Mutating a minibinder against a Klebsiella PTS sugar transporter subunit IIA

The surface covered by the binder lies on subunit IIA of a Klebsiella PTS sugar transporter, where strands, loops and short helices meet. The binder was a helical protein of 66 residues. All structures and effects described here came from computation, and none was measured in an experiment.

Target sequence: MGRNDLLIRTFPNPDTAPETAEIVILSPLQGKVIDMADIRDPTFASGLLGNGVGIIPTSGKVIAPFDGVVSSIFNSRHAINLVSNDGVELLIHVGINTVKLNGEGFKAHVKTGDSVKAGDLLIEFDLDFIQSAGCLLDTPVLINNSDEFRAVHLADKQTVSYDTVLMTTIK

Starting binder sequence: MSDRDRRRRENRLRREGKRLGLPKQLIEAALASIDPASLSDDEIEESLREYKDWQPDLIALYRRRQ

Modelled complex:
């Protein structure tokens, strides 16, 4: 065990190790992952707001995916912008056209300017109410400043939970 | 629908989106998703107006990155 680990570190790791400033983004939602292009809203699907994925949630909680700050929360509490301690600007937008619900079905547990830690509850939402109101549950999770990173890697998973790595960035 | 009629329709909708103050790329994304058999000009124009009225936070976020 130890001798094999040392040989790997000695010969290939310094030259071939991909150890860069990789920033981990945990999943803020539990559910099914869909490609950004499959989100049923042209603004999100086109990538105009940044790179990321969609999630079809199976649970009504949005959890902080990293340590950082709430840079803003939308007036209807259906979406939140976060800035990680590493400078990742993340948008989490629960459902499509959910702004029209005017906050009904949503409860914010944080406010603009709050510090957050990974695992903190940010927003609770009522999946059944949102669907009964005629809104899609397609939930964009995107890096708004993705153009500031060398790469954004999306996890190759069909289903995620709150402890799953959803994506990583390389500075 | 002829190519000429389609282009005229699209240009009208571009002018309406611009008049509403929507970002150009949002207008183009909406037009690229049009199925001519599915939506009328009035339905698309209404969708653009609703986006402008209900999504000021997303429009602001987009503009901040320009």
């Amino acid at each position: 065990m130890g001798r094999n680990d040392l040989l790997i570190r000695t010969f290939p790791n310094p030259d071939t190790a991909p150890e860069t400033a990789e920033i981990v983004i945990l999943s803020p939602l539990q559910g099914k992952v869909i490609d950004m292009a499959d989100i049923r809203d042209p603004t999100f699907a086109s990538g105009l707001l940044g790179n990321g994925v969609g999630i079809i949630p199976t649970s009504g909680k949005v959890i902080a995916p990293f340590d950082g700050v709430v840079s803003s929360i939308f007036n209807s509490r259906h979406a939140i912008n976060l800035v990680s301690n590493d400078g990742v600007e993340l948008l989490i937008h629960v459902g499509i056209n959910t702004v029209k619900l005017n906050g009904e079905g949503f409860k914010a547990h944080v406010k603009t300017g709050d510090s957050v830690k990974a695992g903190d509850l940010l927003i609770e939402f009522d999946l059944d109410f949102i669907q009964s109101a005629g809104c899609l549950l397609d939930t964009p999770v995107l890096i708004n400043n993705s153009d500031e990173f060398r790469a954004v890697h999306l996890a190759d998973k069909q289903t995620v939970s709150y402890d799953t790595v959803l994506m990583t960035t390389i500075k | 629908m002829s190519d000429r009629d389609r282009r005229r329709r699209e240009n009208r909708l571009r002018r309406e989106g611009k008049r509403l103050g929507l970002p150009k790329q949002l207008i183009e994304a909406a037009l690229a998703s049009i199925d001519p058999a599915s939506l009328s000009d009035d339905e698309i124009e209404e969708s653009l107006r609703e986006y402008k009225d209900w999504q000021p936070d997303l429009i602001a976020l987009y503009r901040r990155r320009q």

Each step applied mutations to the best binder so far, called the reference. The first reference was the starting design, which had no reliably predicted position on the target.

Step 1. The pair p.Asp57Leu and p.Arg65His scored below the reference. Both mutations lay in binder helix 4, where they removed an acid and a strongly basic side chain. Neither design docked convincingly, so no contact could explain the difference.

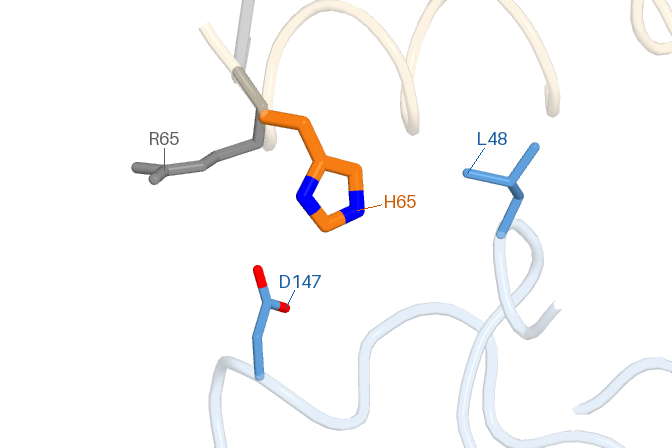
Binder p.Arg65His near target Leu48 and Asp147, with the old binder superposed on the new pose, the old side chain gray, the new one orange and target residues blue. Throughout, dashed lines are the polar contacts of just the one model drawn; some don't hold up in repeat predictions, and the text doesn't count them.

Step 2. Together, p.Gln55Tyr, p.Leu61Ile and p.Tyr62Phe were predicted to destabilize the complex. They put an aromatic ring in the loop before helix 4 and, within that helix, moved a side-chain branch and removed a hydroxyl. The binder's placement remained uncertain, and the mutations were dropped.

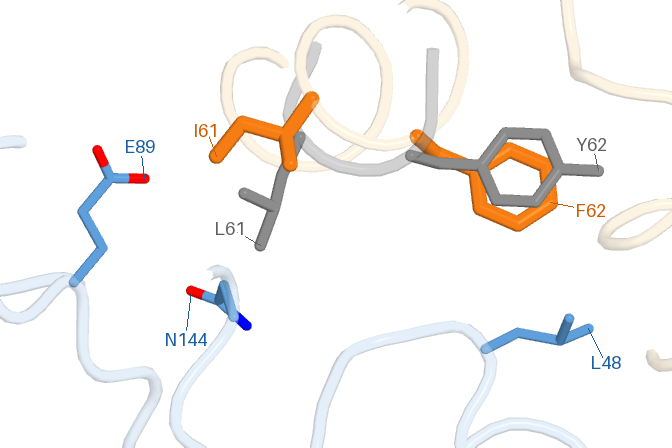
Binder p.Leu61Ile and p.Tyr62Phe near target Leu48, Glu89 and Asn144, with the old binder superposed on the new pose.

Step 3. The combination of p.Glu50Asp, p.Tyr62Glu and p.Arg65Ile was expected to reduce affinity. It shortened an acid in helix 3 and made the end of helix 4 more negative. With no dependable model of the complex, the cause stayed unknown.

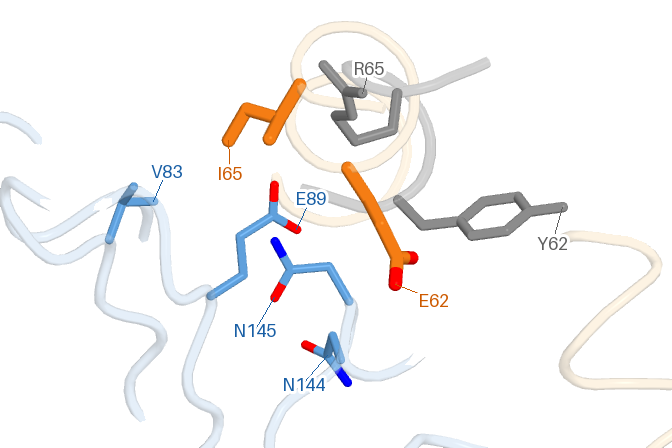
Binder p.Arg65Ile and p.Tyr62Glu near target Val83, Glu89, Asn144 and Asn145, with the old binder superposed on the new pose.

Step 4. A variant carrying p.Gln55Met, p.Leu58Val and p.Leu61Ile scored below the reference. The loop became less polar, and helix 4 received beta-branched side chains, which generally suit a helix less well than leucine. Again there were no trustworthy contacts to interpret, and the starting design remained the reference.

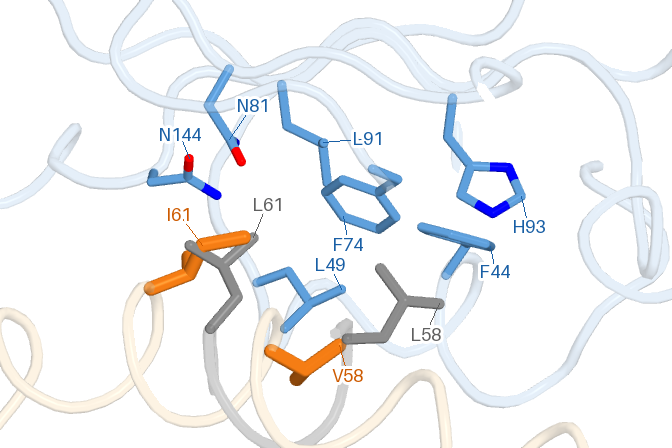
Binder p.Leu61Ile and p.Leu58Val with target Phe44, Leu49, Phe74, Asn81 and Leu91.

Step 5. The mutations p.Gln25Lys, p.Trp54Leu and p.Gln55Tyr were predicted to stabilize the complex greatly, and all were carried forward. The binder now had a defined pose. Its Lys25, in helix 2, lay against target Leu49 and hydrogen-bonded to the backbone of Leu49 and Asn144. Binder Leu54, at the end of helix 3, only grazed target Asn97, Val99 and Lys100. Binder Tyr55 both packed against and hydrogen-bonded to target Asp41 and Thr43, a polar patch suited to a ring bearing a hydroxyl. Tyr55 had not produced a pose with its partners in step 2, however, so the gain could be credited only to the combination.

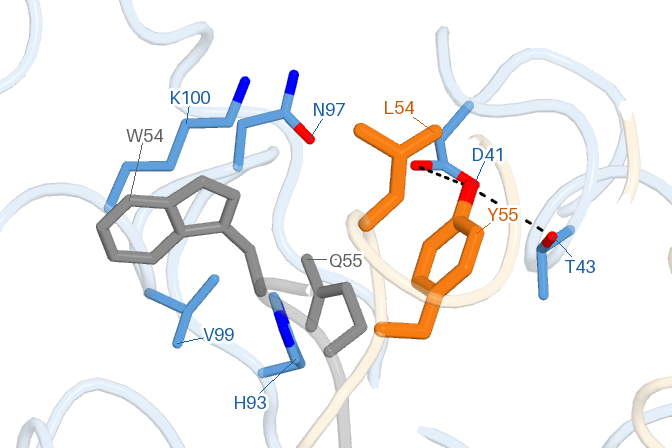
Binder p.Gln55Tyr and p.Trp54Leu with target Asp41, Thr43, Asn97, Val99 and Lys100.

Step 6. With p.Leu26Tyr, p.Tyr55Lys and p.Arg64Leu, the binder scored far below the reference. Its Leu26 had only brushed target Thr43 and Leu49, and its Arg64 had done likewise at target Ser72, whereas Tyr55 had been firmly engaged. The variant had no clear pose. Lysine could in principle pair with target Asp41, but it lacks tyrosine's flat packing surface, which may have contributed to the loss.

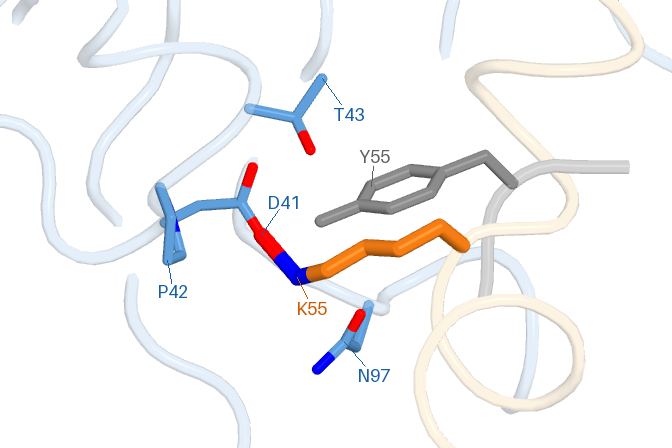
Binder p.Tyr55Lys with target Asp41, Pro42, Thr43 and Asn97.

Step 7. Combining p.Asp57Val, p.Tyr62Met and p.Arg64His was expected to reduce affinity sharply. In the reference, binder Asp57 rested on target Phe74, and binder Tyr62 packed against target Leu49 and Asn144 while hydrogen-bonding to the latter. Arg64 was peripheral. Valine and methionine could not reproduce the polar chemistry of the residues they replaced, a possible reason why the binder could no longer be placed.

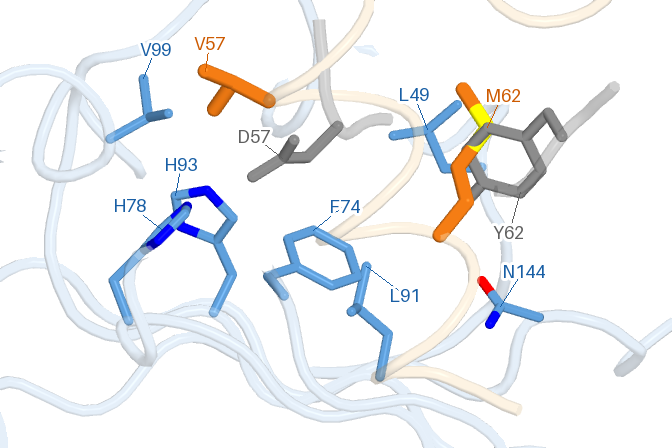
Binder p.Asp57Val and p.Tyr62Met near target Leu49, Phe74, His78, His93 and Asn144, superposed on the earlier design's pose.

Step 8. The helix 2 pair p.Lys25Ile and p.Ala32Glu was expected to enhance affinity, and this variant became the reference. Binder Ile25 gave up the lysine's hydrogen bonds to the target backbone but packed against both target Leu48 and Leu49. Binder Ala32 had scarcely reached target Pro42 and Ser46, while the longer Glu32 settled against Ser46. A hydrophobic side chain plausibly suited the target's leucines better than a charged one, although neither mutation was tested alone.

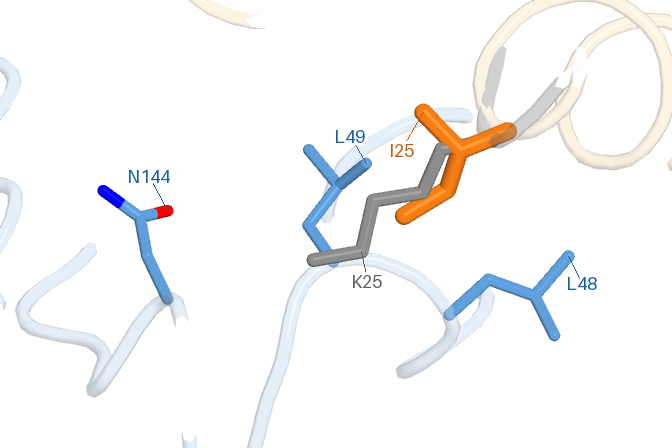
Binder p.Lys25Ile with target Leu48, Leu49 and Asn144.

Step 9. Introducing p.Tyr55His and p.Asp57Lys was predicted to destabilize the complex severely. In the new reference, binder Asp57 hydrogen-bonded to the backbone of target Asn75 as well as touching Phe74, and Tyr55 still held target Asp41 and Thr43. Histidine has a shorter reach than tyrosine, and lysine reversed the charge at position 57 while adding length. Either could have accounted for the loss of a defined pose.

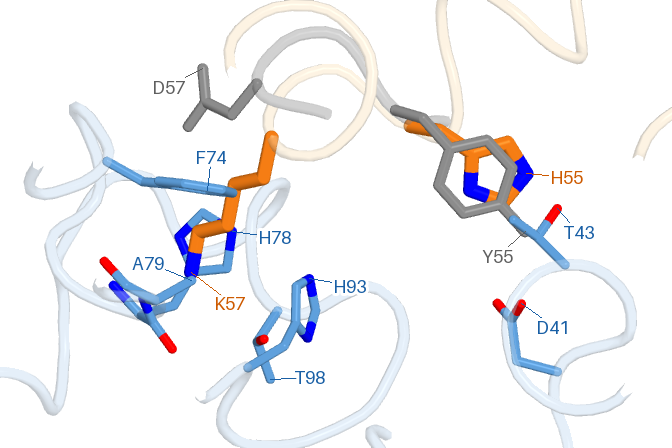
Binder p.Asp57Lys and p.Tyr55His near target Asp41, Thr43, Phe74, His78 and His93, superposed on the earlier design's pose.

Step 10. At the same positions, p.Tyr55Trp and p.Asp57Glu scored far below the reference. These mutations preserved an aromatic ring and a negative charge, yet the variant did not dock reliably. Tryptophan is bulkier and has no hydroxyl to offer target Asp41 and Thr43, and glutamate would carry its carboxylate one carbon farther out beside target Phe74. Exact geometry therefore seemed to matter at one or both sites.

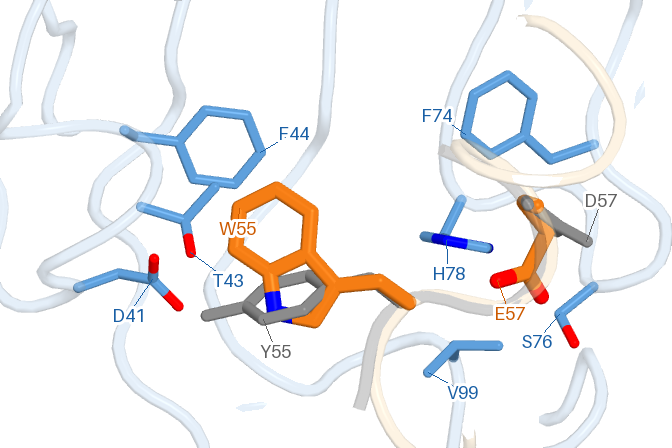
Binder p.Asp57Glu and p.Tyr55Trp near target Asp41, Thr43, Phe74 and His78, superposed on the earlier design's pose.

Step 11. The mutations p.Asp57Ile and p.Arg65Tyr were expected to reduce affinity greatly. Binder Arg65, near the end of helix 4, had formed a salt bridge with target Glu89 and a hydrogen bond to the backbone of Asn144. Tyrosine could not supply that charge, nor could isoleucine make the aspartate's hydrogen bond to the target Asn75 backbone. No credible pose remained, perhaps because polar anchors were removed from both ends of the helix.

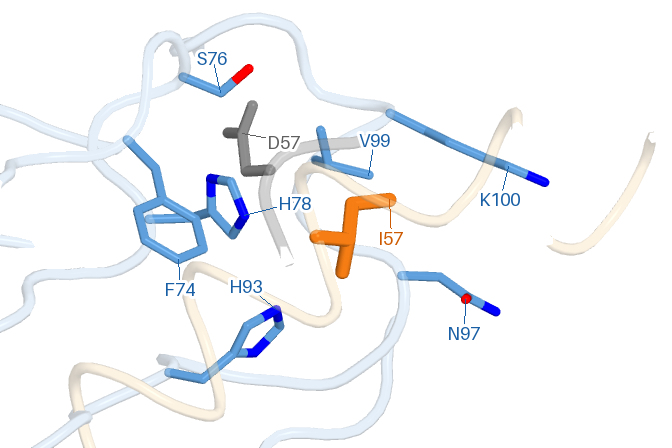
Binder p.Asp57Ile near target Phe74, Ser76, His78 and His93, superposed on the earlier design's pose.

Step 12. A large destabilization was predicted for p.Asp57Leu with p.Arg65Asn, and the binder's position again became uncertain. Leucine resembles aspartate in shape but has no polar group for the target Asn75 backbone. Asparagine can hydrogen-bond, but it is short and neutral and could not replace the salt bridge to target Glu89. The two effects could not be separated.

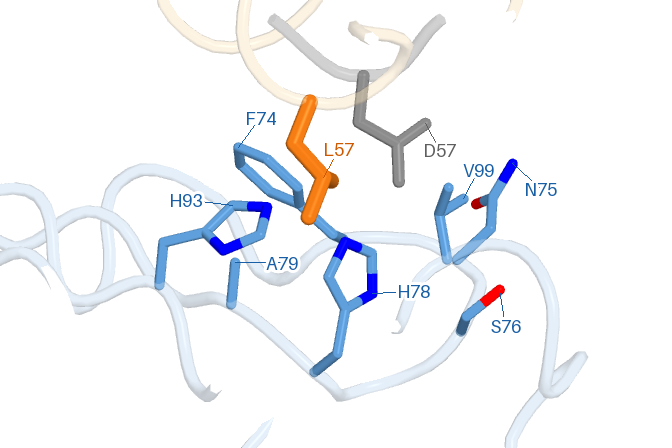
Binder p.Asp57Leu near target Phe74, Asn75, His78 and His93, superposed on the earlier design's pose.

Step 13. The variant with p.Ala29Val and p.Tyr62Ile scored far below the reference, though it stayed docked. Binder Val29, in helix 2, added target Pro42 to alanine's contact with Thr43. Binder Ile62 kept tyrosine's contact with target Leu49 but no longer reached Asn144. Elsewhere, binder Leu54, Tyr55 and Leu58 gained packing against target Lys100, Phe44 and Leu49, respectively. Meanwhile, binder Ile25, Glu32 and Tyr55 lost their packing against target Leu49, Ser46 and Asp41, respectively. This redistribution suggested that the binder had shifted into a poorer fit, whether pushed by the larger valine or loosened by the missing ring.

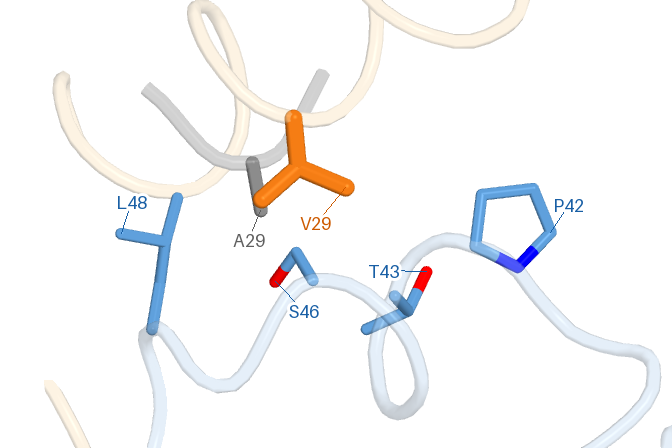
Binder p.Ala29Val with target Pro42, Thr43, Ser46 and Leu48.

Step 14. The triple mutation p.Ile25Glu, p.Tyr62Glu and p.Arg65Glu was expected to reduce affinity drastically. It put acids where binder Ile25 and Tyr62 had covered the target's Leu48 and Leu49 patch, and another where Arg65 had paired with target Glu89. Burying charge against leucines is costly and like charges repel, which probably explained why no stable placement was found.

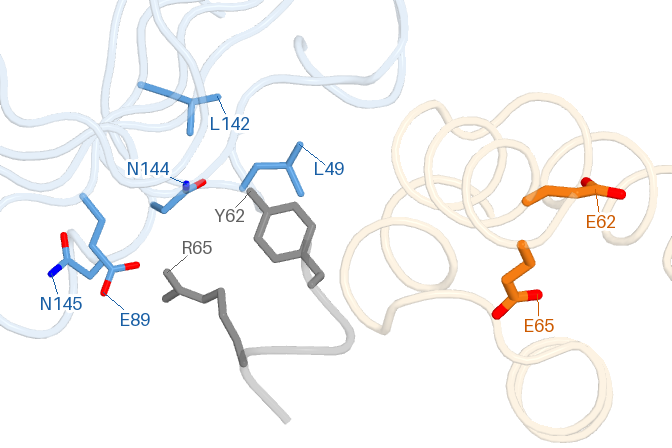
Binder p.Arg65Glu and p.Tyr62Glu near target Leu49, Glu89, Leu142 and Asn144, superposed on the earlier design's pose.

Step 15. Together, p.Glu28Leu and p.Tyr55Met were predicted to destabilize the complex strongly. Binder Glu28, in helix 2, had been only in marginal contact with target Leu48, and a leucine there did not preserve the pose. Methionine offered neither the ring nor the hydroxyl that Tyr55 had presented to target Asp41 and Thr43. That was the likelier cause, since every variant replacing this tyrosine had lost its pose, though each carried other mutations too.

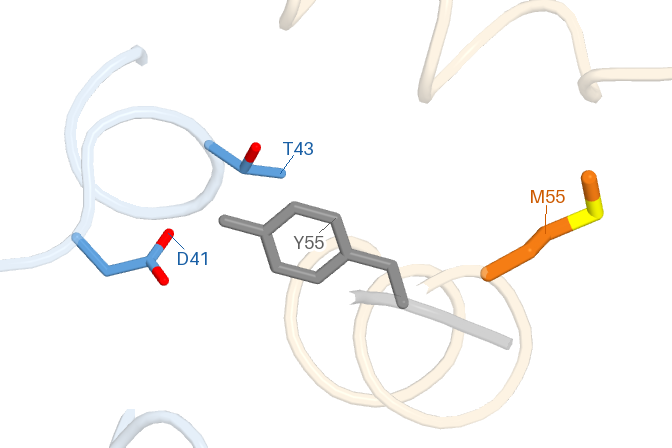
Binder p.Tyr55Met near target Asp41 and Thr43, superposed on the earlier design's pose.

Step 16. The pair p.Leu54Ile and p.Leu58Tyr scored far below the reference. Binder Leu54 had lightly touched target Asn97, Val99 and Lys100, while Leu58 had packed against target Phe44 and Phe74. The variant could not be positioned with confidence. Tyrosine may have been too large or too polar for the space beside those phenylalanines, though the altered branching at position 54 could also have contributed.

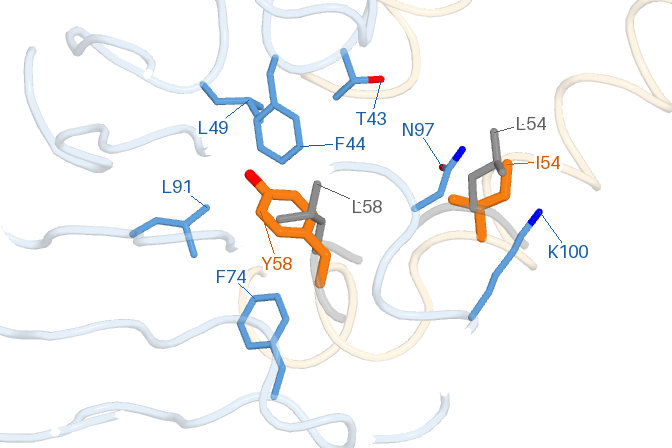
Binder p.Leu58Tyr and p.Leu54Ile near target Phe44, Phe74, Asn97 and Lys100, superposed on the earlier design's pose.

Step 17. In helix 4, p.Leu61Ile and p.Arg63Gly were expected to enhance affinity, and both were kept. Binder Ile61 retained leucine's packing against target Asn81 and Leu91 and also reached Phe74. Binder Leu58 gained packing against target Leu49, and Arg65 gained a further hydrogen bond to target Asn144. Position 63 made no persistent target contact before or after, so contacts did not reveal its role. Isoleucine may have seated the helix more snugly, but it was not tested alone, and it had not rescued the undocked binder in steps 2 and 4.

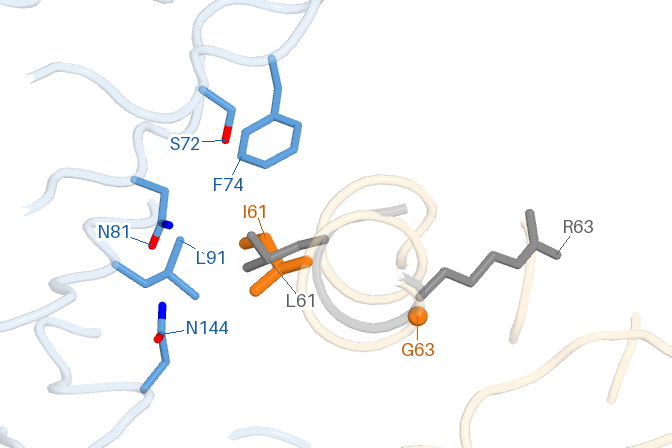
Binder p.Leu61Ile and p.Arg63Gly with target Ser72, Phe74, Asn81, Leu91 and Asn144.

The variant from step 17 was the best overall. It scored far above the starting design, had a confidently predicted interface, and differed from the start by p.Gln25Ile, p.Ala32Glu, p.Trp54Leu, p.Gln55Tyr, p.Leu61Ile and p.Arg63Gly.

Final binder sequence: MSDRDRRRRENRLRREGKRLGLPKILIEAALESIDPASLSDDEIEESLREYKDLYPDLIAIYGRRQ

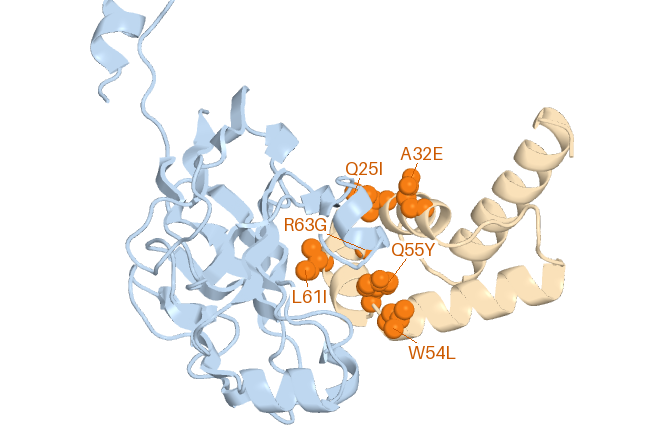
The whole final complex, with the target pale blue, the binder pale orange and the side chains that differ from the start as orange spheres.

On this target, the predictions favored hydrophobic packing framed by well-placed polar groups. Aliphatic binder residues covered the nonpolar patch: Ile25 on target Leu48 and Leu49, Leu58 on Phe44 and Leu49, and Ile61 on Phe74 and Leu91. At the rim, binder Ala29, Glu32 and Ser33 met target Thr43, Ser46 and Pro42, respectively, while binder Leu54 lay against target Asn97 and Lys100, and Pro56 against Val99.

The favored polar residues were tyrosines, a short acid and a long base. Binder Tyr55 packed against and hydrogen-bonded to target Asp41 and Thr43, with Tyr51 also engaging Thr43. Binder Tyr62 spanned target Leu49 and Asn144 and hydrogen-bonded to the Leu49 backbone. In the final model, binder Asp57 hydrogen-bonded to target His78 and His93, and binder Arg65 linked target Glu89 and Asn144.

Because mutations always came in groups, these preferences remained inferences. The predictions argued against replacing binder Tyr55, Asp57, Tyr62 or Arg65, adding bulk at positions 29 or 58, and placing acids against the target's leucine patch or opposite its Glu89.